# Designing a minibinder for a recombinase catalytic domain

The target was a resolvase/invertase-type recombinase catalytic domain-containing protein from the Patescibacteria group. Its sequence here may represent a single domain.

Target sequence: MENKNNNALVYARVGTGKQCGKSESIVGQIRSCSKQAEKDGYIVAEKISDSGSANNIRRLGLKKLIDSVRKNKIGMVYVRDHSRLSRNLGDYVSLLNLFAKHEVELRIVKKN

The site was a surface of helix, strand and loop, mixing hydrophobic side chains with polar and charged ones. An 83-residue helical minibinder faced it, mainly through its first two helices.

Starting binder: QRRKRLIIEAFDALADALENPKYENIDEGYDALKELLTSMASVVKEARDEIESYIDSKASKMSPEAAKMFKRIADELLKLLEQ

Computed backbone of the complex, before any changes:
């Protein structure tokens, strides 16, 4: 039962409208997270993005992230903050429960 | 260091939710947090001091009312694992 997967997934998301003006671009998020992942010694195997509300059920990128976790393809997920994944606390922590079940870690990349 | 990060990030999200009630449903989050901590009880025990230190540090950066609620909820959750 080994899960020392050296593959990381980087997830980025922007909203629409006024919320877009307050968050980093997708490119910026991916760049910052990828840089941190490489510094930590991970291979960035997947770079995924979504555009839209954090509570949008049509988040194809989030579905791909969940699939990668369930299939044990990765050992680490990087995001700029938890709101990229969800603004609903229950949904966010439920995702963390899935990560724990599959021995996947999460890193929030902060620059301060 | 190993799996304690998930626990710390869960508490971080709780603190942020208490500061911004417009965006979160706390009741469902509490249940999910209890599930997470229970499934990782041995990690919580081994990293208890680090987790509590994080909670204190986070609370010091919050508004007084949110900090008081955050510490109360965190204490309740951590007490569930004391047996």
């Amino acid at each position: 039962m080994e899960n020392k997967n050296n593959n990381a997934l980087v997830y980025a998301r922007v909203g629409t409208g006024k919320q877009c003006g307050k968050s980093e671009s997708i490119v910026g998020q991916i760049r910052s997270c990828s840089k941190q992942a490489e510094k930590d010694g991970y291979i960035v195997a997947e770079k995924i993005s979504d555009s839209g509300s954090a509570n949008n059920i049509r988040r194809l990128g989030l579905k791909k992230l969940i699939d990668s976790v369930r299939k044990n393809k990765i050992g680490m997920v990087y995001v700029r903050d938890h709101s990229r994944l969800s603004r609903n606390l229950g949904d966010y922590v439920s995702l963390l429960n899935l990560f724990a079940k599959h021995e996947v870690e999460l890193r929030i990349v902060k620059k301060n | 260091q190993r799996r304690k990060r998930l626990i710390i990030e869960a508490f971080d999200a709780l603190a942020d939710a208490l500061e911004n009630p417009k965006y979160e449903n706390i009741d469902e989050g509490y249940d999910a947090l209890k599930e997470l901590l229970t499934s990782m009880a041995s990690v919580v025990k081994e990293a208890r001091d680090e987790i509590e230190s994080y909670i204190d540090s986070k609370a010091s950066k919050m508004s007084p009312e949110a900090a008081k609620m955050f510490k109360r909820i965190a204490d309740e959750l951590l007490k569930l694992l004391e047996q």

All structures and outcomes described here were computed, so they are plausible predictions that remain untested by experiment. Each candidate carried mutations made on the baseline, meaning the best binder up to that point, and was compared with it.

## 1. E9R and L33M

Predicted affinity with E9R and L33M declined from the baseline. In binder helix 1, R9 still touched target I108 but placed a positive charge near target R107, a plausible source of repulsion. In helix 2, M33 rested against target V93, which leucine had only grazed. The pair was not kept.

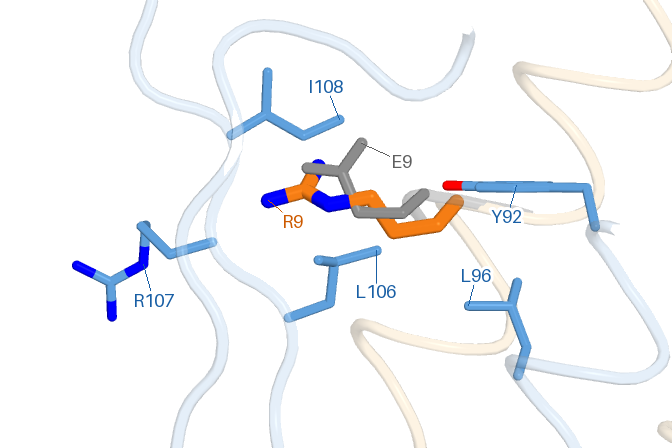
E9R beside target Y92, L96, L106, R107 and I108, with the old side chain gray, the new one orange and target residues blue. The close-ups each come from a single predicted structure, whose polar contacts are dashed; some don't hold up in repeat predictions, and the text doesn't count them.

## 2. N20D

In the N20D variant, predicted recognition of the target was essentially intact. Neither asparagine nor aspartate at this binder loop position made a lasting contact, so the new charge apparently had no partner. Although binder A17 gained contact with target L89, the baseline stood.

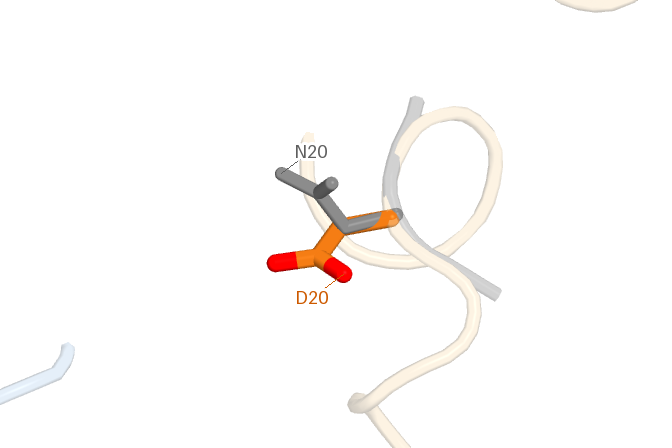
N20D, with no target residue near enough to be drawn.

## 3. E24T and L33M

Judged against the baseline, E24T and L33M conferred improved predicted binding. Binder loop residue E24 had leaned on target N88, whereas T24 formed backbone-to-backbone hydrogen bonds with target R87 and L89. Its neighbor N25 now hydrogen-bonded to target N88, and binder M33 again met target V93.

Threonine may have favored a loop shape suited to backbone pairing, though neither mutation was tested alone. Both entered the baseline.

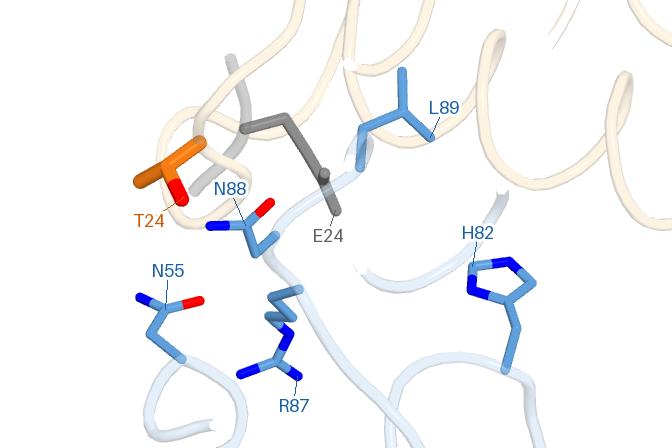
E24T with target N55, H82, R87, N88 and L89.

## 4. A13L and G29S

Modelled affinity with A13L and G29S fell far below the baseline. In binder helix 1, L13 added target L89 to alanine's contacts with target H82 and Y92. In helix 2, S29 also pressed on L89, which glycine had only brushed. The binder shifted, and its L6 lost target F99. Enlarging both small residues may have crowded the interface, and the pair was discarded.

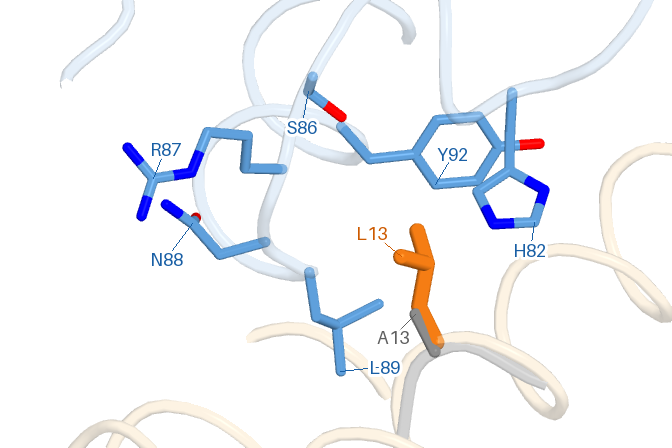
A13L near target H82, L89 and Y92, with the old binder superimposed on the new pose.

## 5. E9D and N25S

In the E9D and N25S variant, predicted recognition was far poorer. The shorter binder D9 scarcely reached target I108. In the binder loop, S25 lost asparagine's hydrogen bonds to target N88 and the G90 backbone, while binder Y23 let go of target H82 and R87. Either shortening could have cost necessary reach, and neither was kept.

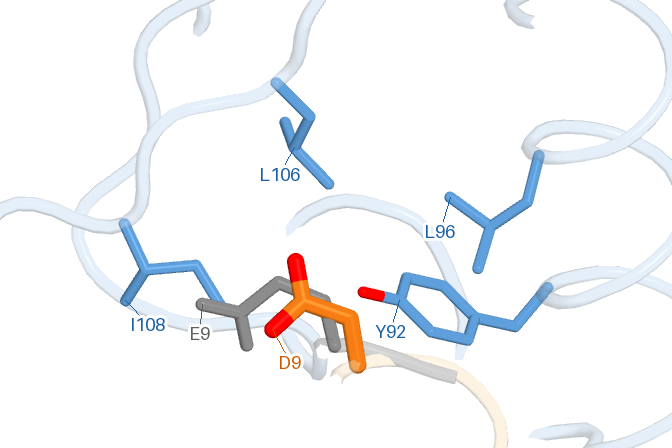
E9D with target Y92, L96, L106 and I108.

## 6. Y23H and L36D

Relative to the baseline, Y23H and L36D greatly diminished predicted binding. The candidate could not be placed reliably, so its contacts were unknown. Previously, binder Y23 had touched target H82 and R87, and L36 in helix 2 had lain against target V93, L96 and N97. Burying a carboxylate on that largely hydrophobic patch would probably be costly, but losing tyrosine may also have mattered. Both mutations were dropped.

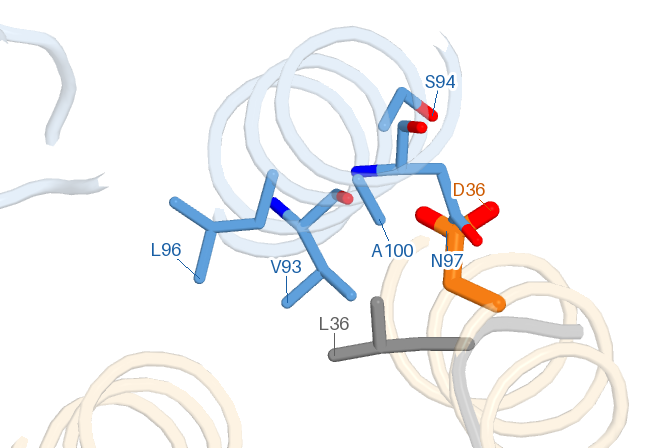
L36D, overlaid on the earlier design's pose, with target V93, S94, L96, N97 and A100.

## 7. A13H and D16T

Computed affinity with A13H and D16T showed little departure from the baseline. In binder helix 1, H13 kept target H82 and Y92, reached R87 and L89, and hydrogen-bonded to the target's S86 backbone. Binder T16 preserved aspartate's hydrogen bond to target H82. A larger residue could therefore fit at position 13, but the added contacts brought no clear gain, and the baseline stayed.

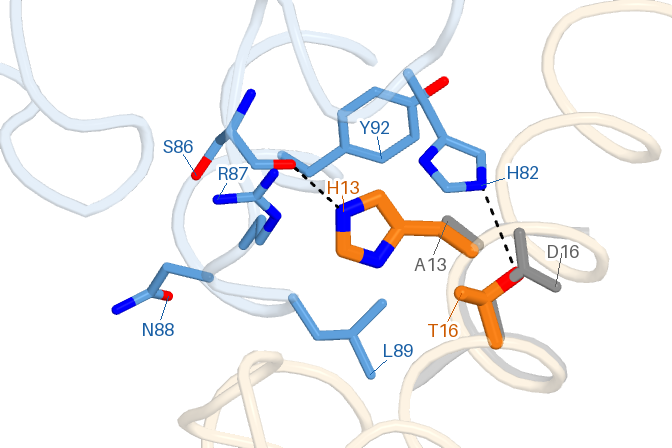
A13H and D16T with target H82, S86, R87, N88, L89 and Y92.

## 8. R3E

In the R3E variant, recognition was predicted to be poorer. Early in binder helix 1, R3 had lain against target E105 and made a backbone hydrogen bond to it. E3 held no stable contact, and binder M40 also lost target A100. Repulsion between the glutamates was a likely cause, and arginine was retained.

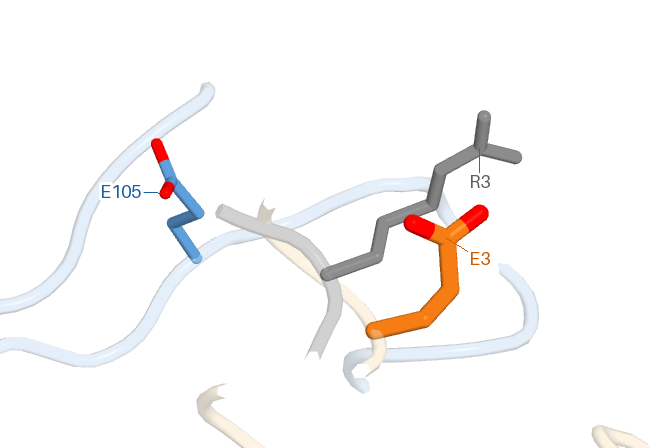
R3E beside target E105.

## 9. A32M and L36M

Judged against the baseline, A32M and L36M conferred no clear change in predicted binding. In binder helix 2, flexible, hydrophobic M36 covered target V93, L96 and N97 as leucine had, while M32 kept target V93 and added G90. Both positions lost their backbone hydrogen bonds to target N97, perhaps offsetting the added packing. Neither mutation was adopted.

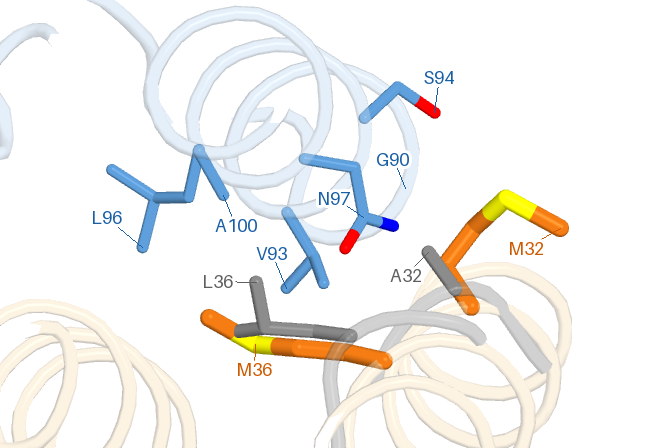
A32M and L36M with target G90, V93, S94, L96, N97 and A100.

## 10. N20D

Predicted affinity with N20D improved over the baseline. Where binder N20 had lacked a stable partner, D20 formed a salt bridge with target R87, and it was carried forward.

The same mutation had been neutral in candidate 2, before E24T and L33M. The loop's new backbone pairing may have brought the aspartate within reach, illustrating how a mutation's value can depend on its background.

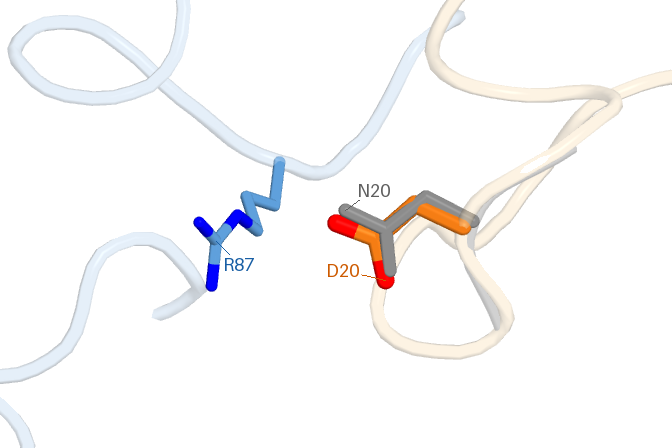
N20D beside target R87.

## 11. L14F and N25D

In the L14F and N25D variant, modelled recognition was much poorer. In binder helix 1, F14 made fuller contact with target L89 than leucine had. Binder D25 still touched target N88 but lost the hydrogen bonds to it and to the G90 backbone. Aspartate lacks asparagine's amide donor, which may have unsettled the loop, although phenylalanine's bulk could also have contributed. The pair was rejected.

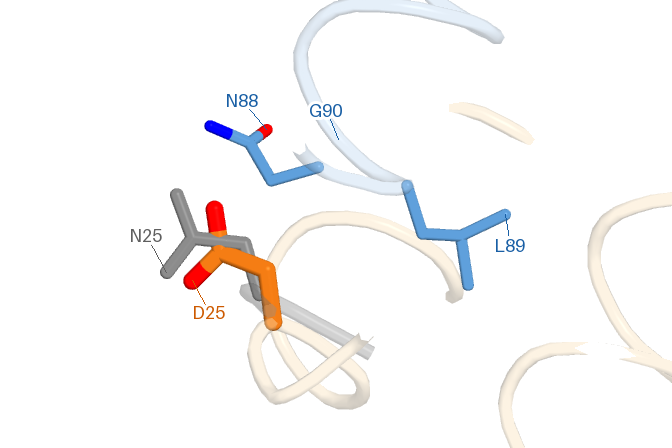
N25D with target N88, L89 and G90.

## 12. S42G and D75A

Compared with the baseline, S42G and D75A left predicted binding about the same. These positions, in binder helices 2 and 3, had no persistent target contact before or after mutation, which probably explained the indifference. Neither change was kept.

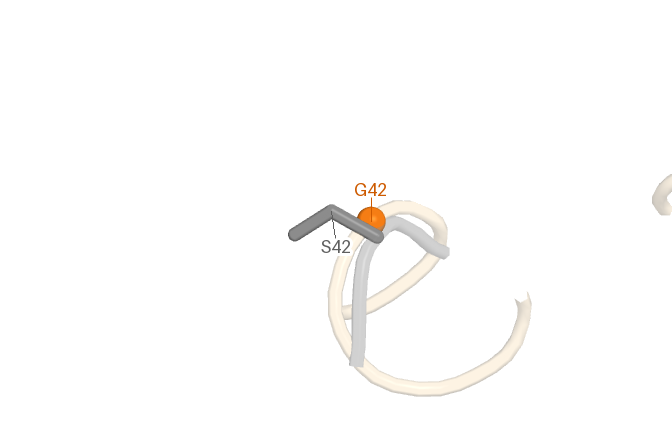
S42G, with no target residue close enough to show.

## 13. L36F and M40F

Expected affinity with L36F and M40F declined steeply from the baseline. In binder helix 2, F36 added target V93 and A100 to leucine's contacts with L96 and N97, and F40 extended from target A100 to K101. Meanwhile, binder R3, R5 and L6 lost packing against the target strand at E105, R107 and L106, respectively. The rigid rings may have gained their contacts at the expense of helix 1, and they were discarded.

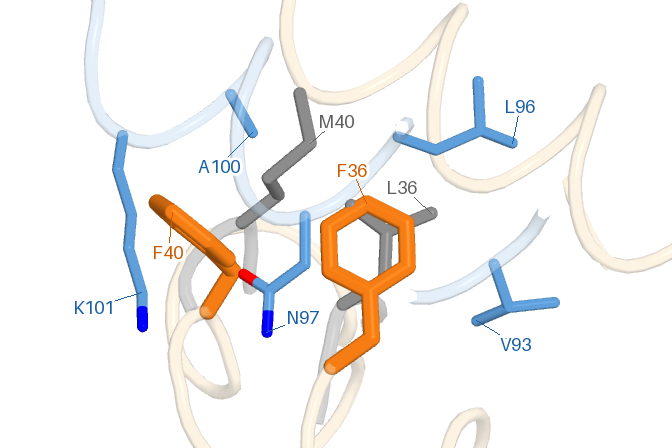
L36F and M40F with target V93, L96, N97, A100 and K101.

## 14. L14R and M33L

In the L14R and M33L variant, predicted recognition was far poorer, and no dependable arrangement of the complex emerged. Binder L14 had skimmed target L89, and binder M33 had rested on target V93. Because M33L merely restored the starting residue, a charge in the hydrophobic setting of position 14 seemed the likelier cause, though this was not isolated. The baseline remained.

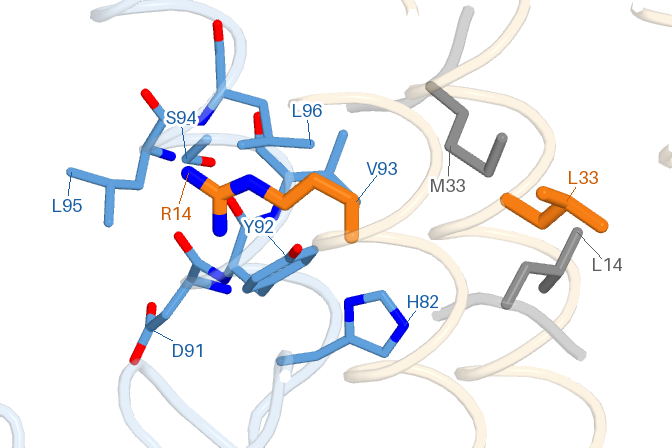
L14R and M33L, overlaid on the earlier design's pose, with target H82 and D91 through L96.

## 15. E9T and A32W

Judged against the baseline, E9T and A32W conferred stronger predicted binding. Binder W32 kept alanine's contact with target V93 and its backbone hydrogen bond to N97, while spreading across target G90, S94 and N97. Binder T9 held target L106 and I108 but no longer touched H82.

A broad ring plausibly suited the surface around the target's small glycine and serine, and threonine removed a charge beside hydrophobic residues. Their contributions could not be separated, and both joined the baseline.

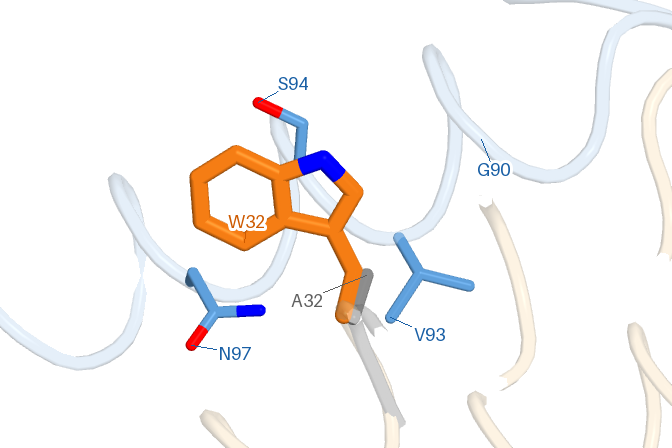
A32W with target G90, V93, S94 and N97.

## 16. K22R and E28S

Computed affinity with K22R and E28S stayed near the baseline. In the binder loop, R22 touched target R87 as lysine had, leaving positive charges close together. In helix 2, S28 removed a negative charge near target D91 but gave up most of the contact with target G90. These effects may have cancelled, and the pair was not adopted.

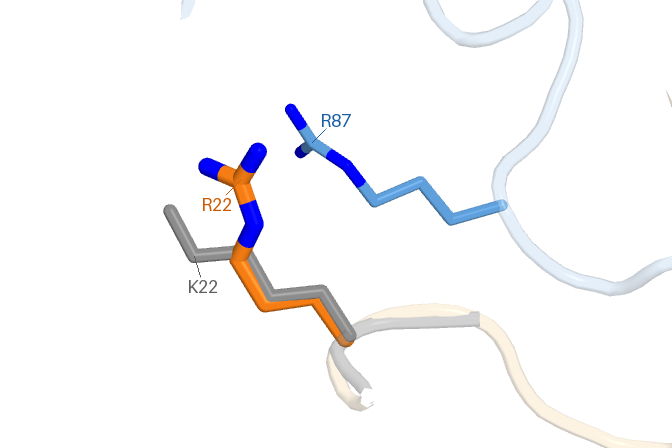
K22R beside target R87.

## 17. E28D and M40R

In the E28D and M40R variant, predicted recognition was roughly unchanged. Binder D28 no longer approached target D91 closely and only grazed G90. Binder R40 preserved methionine's packing on target A100, probably through its aliphatic stem, and hydrogen-bonded to that residue's backbone. Binder T9, however, lost target L106. The trade appeared even, and the baseline stood.

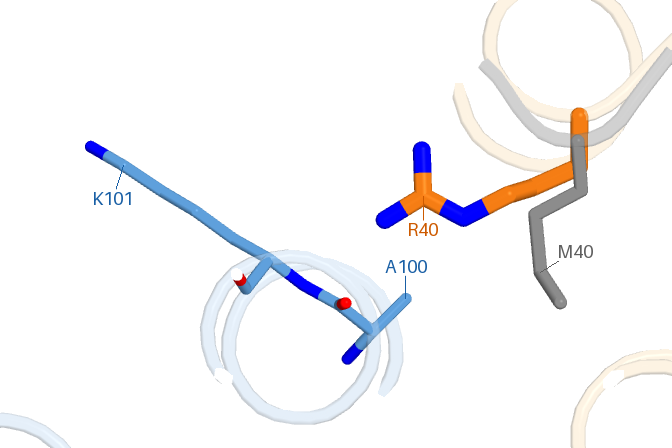
M40R with target A100 and K101.

## 18. Y23A

Relative to the baseline, Y23A sharply diminished predicted binding. Binder Y23 had lain against target R87, which alanine could hardly reach. Aromatic rings pack well against arginine's flat guanidinium group, and this one may also have braced the binder loop. Tyrosine was retained.

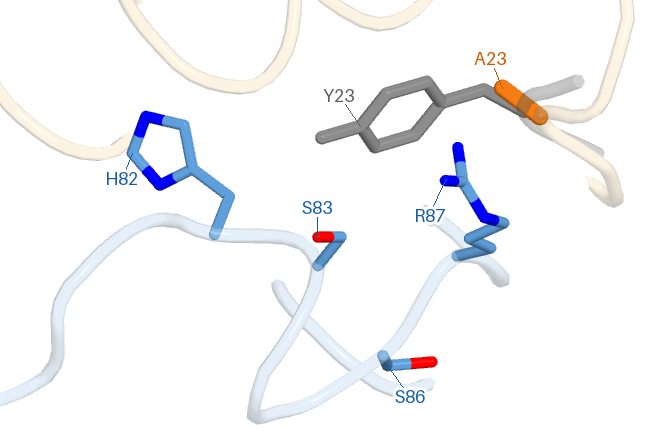
Y23A with target H82, S83, S86 and R87.

## The final design

Candidate 15 was the best overall. It carried E9T, N20D, E24T, A32W and L33M, had a confidently modelled interface, and was predicted to bind far better than the starting design.

Final binder: QRRKRLIITAFDALADALEDPKYTNIDEGYDWMKELLTSMASVVKEARDEIESYIDSKASKMSPEAAKMFKRIADELLKLLEQ

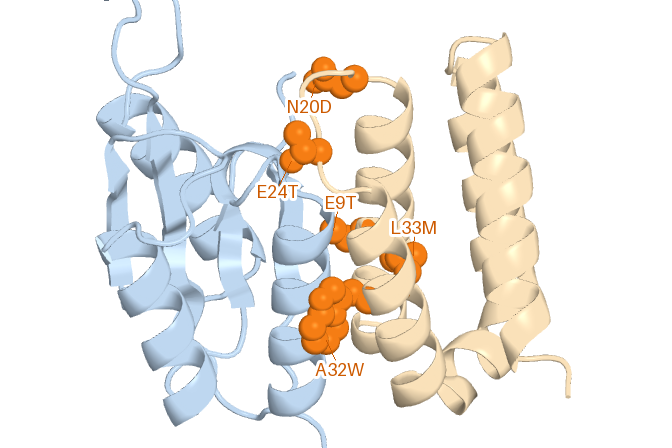
The final complex, with the target pale blue, the binder pale orange and side chains that differ from the start as orange spheres.

## What this target wants from a binder

The predictions favored a binder loop fitted closely to target R87 through G90, with an aromatic residue at 23, threonine at 24 with its backbone paired to the target, and asparagine at 25 for hydrogen bonding. Aspartate at 20 helped once E24T and L33M were present, although its salt bridge was not among the final design's stable contacts.

In binder helix 2, the predictions favored hydrophobic coverage of target G90 through A100: a broad ring at 32, methionine at 33, and leucine or methionine at 36. In helix 1, they favored R3 beside target E105, L6 on target F99 and A100, compact T9 on target L106 and I108, and D12, A13 and D16 around target H82.

The clearest changes to avoid were glutamate at binder position 3 and alanine at 23, each tested alone. Paired mutations argued more tentatively against charge at 14 or 36, arginine or aspartate at 9, replacing N25, enlarging 13 and 29 together, and placing rings at both 36 and 40. Extra contacts alone did not ensure better predicted binding.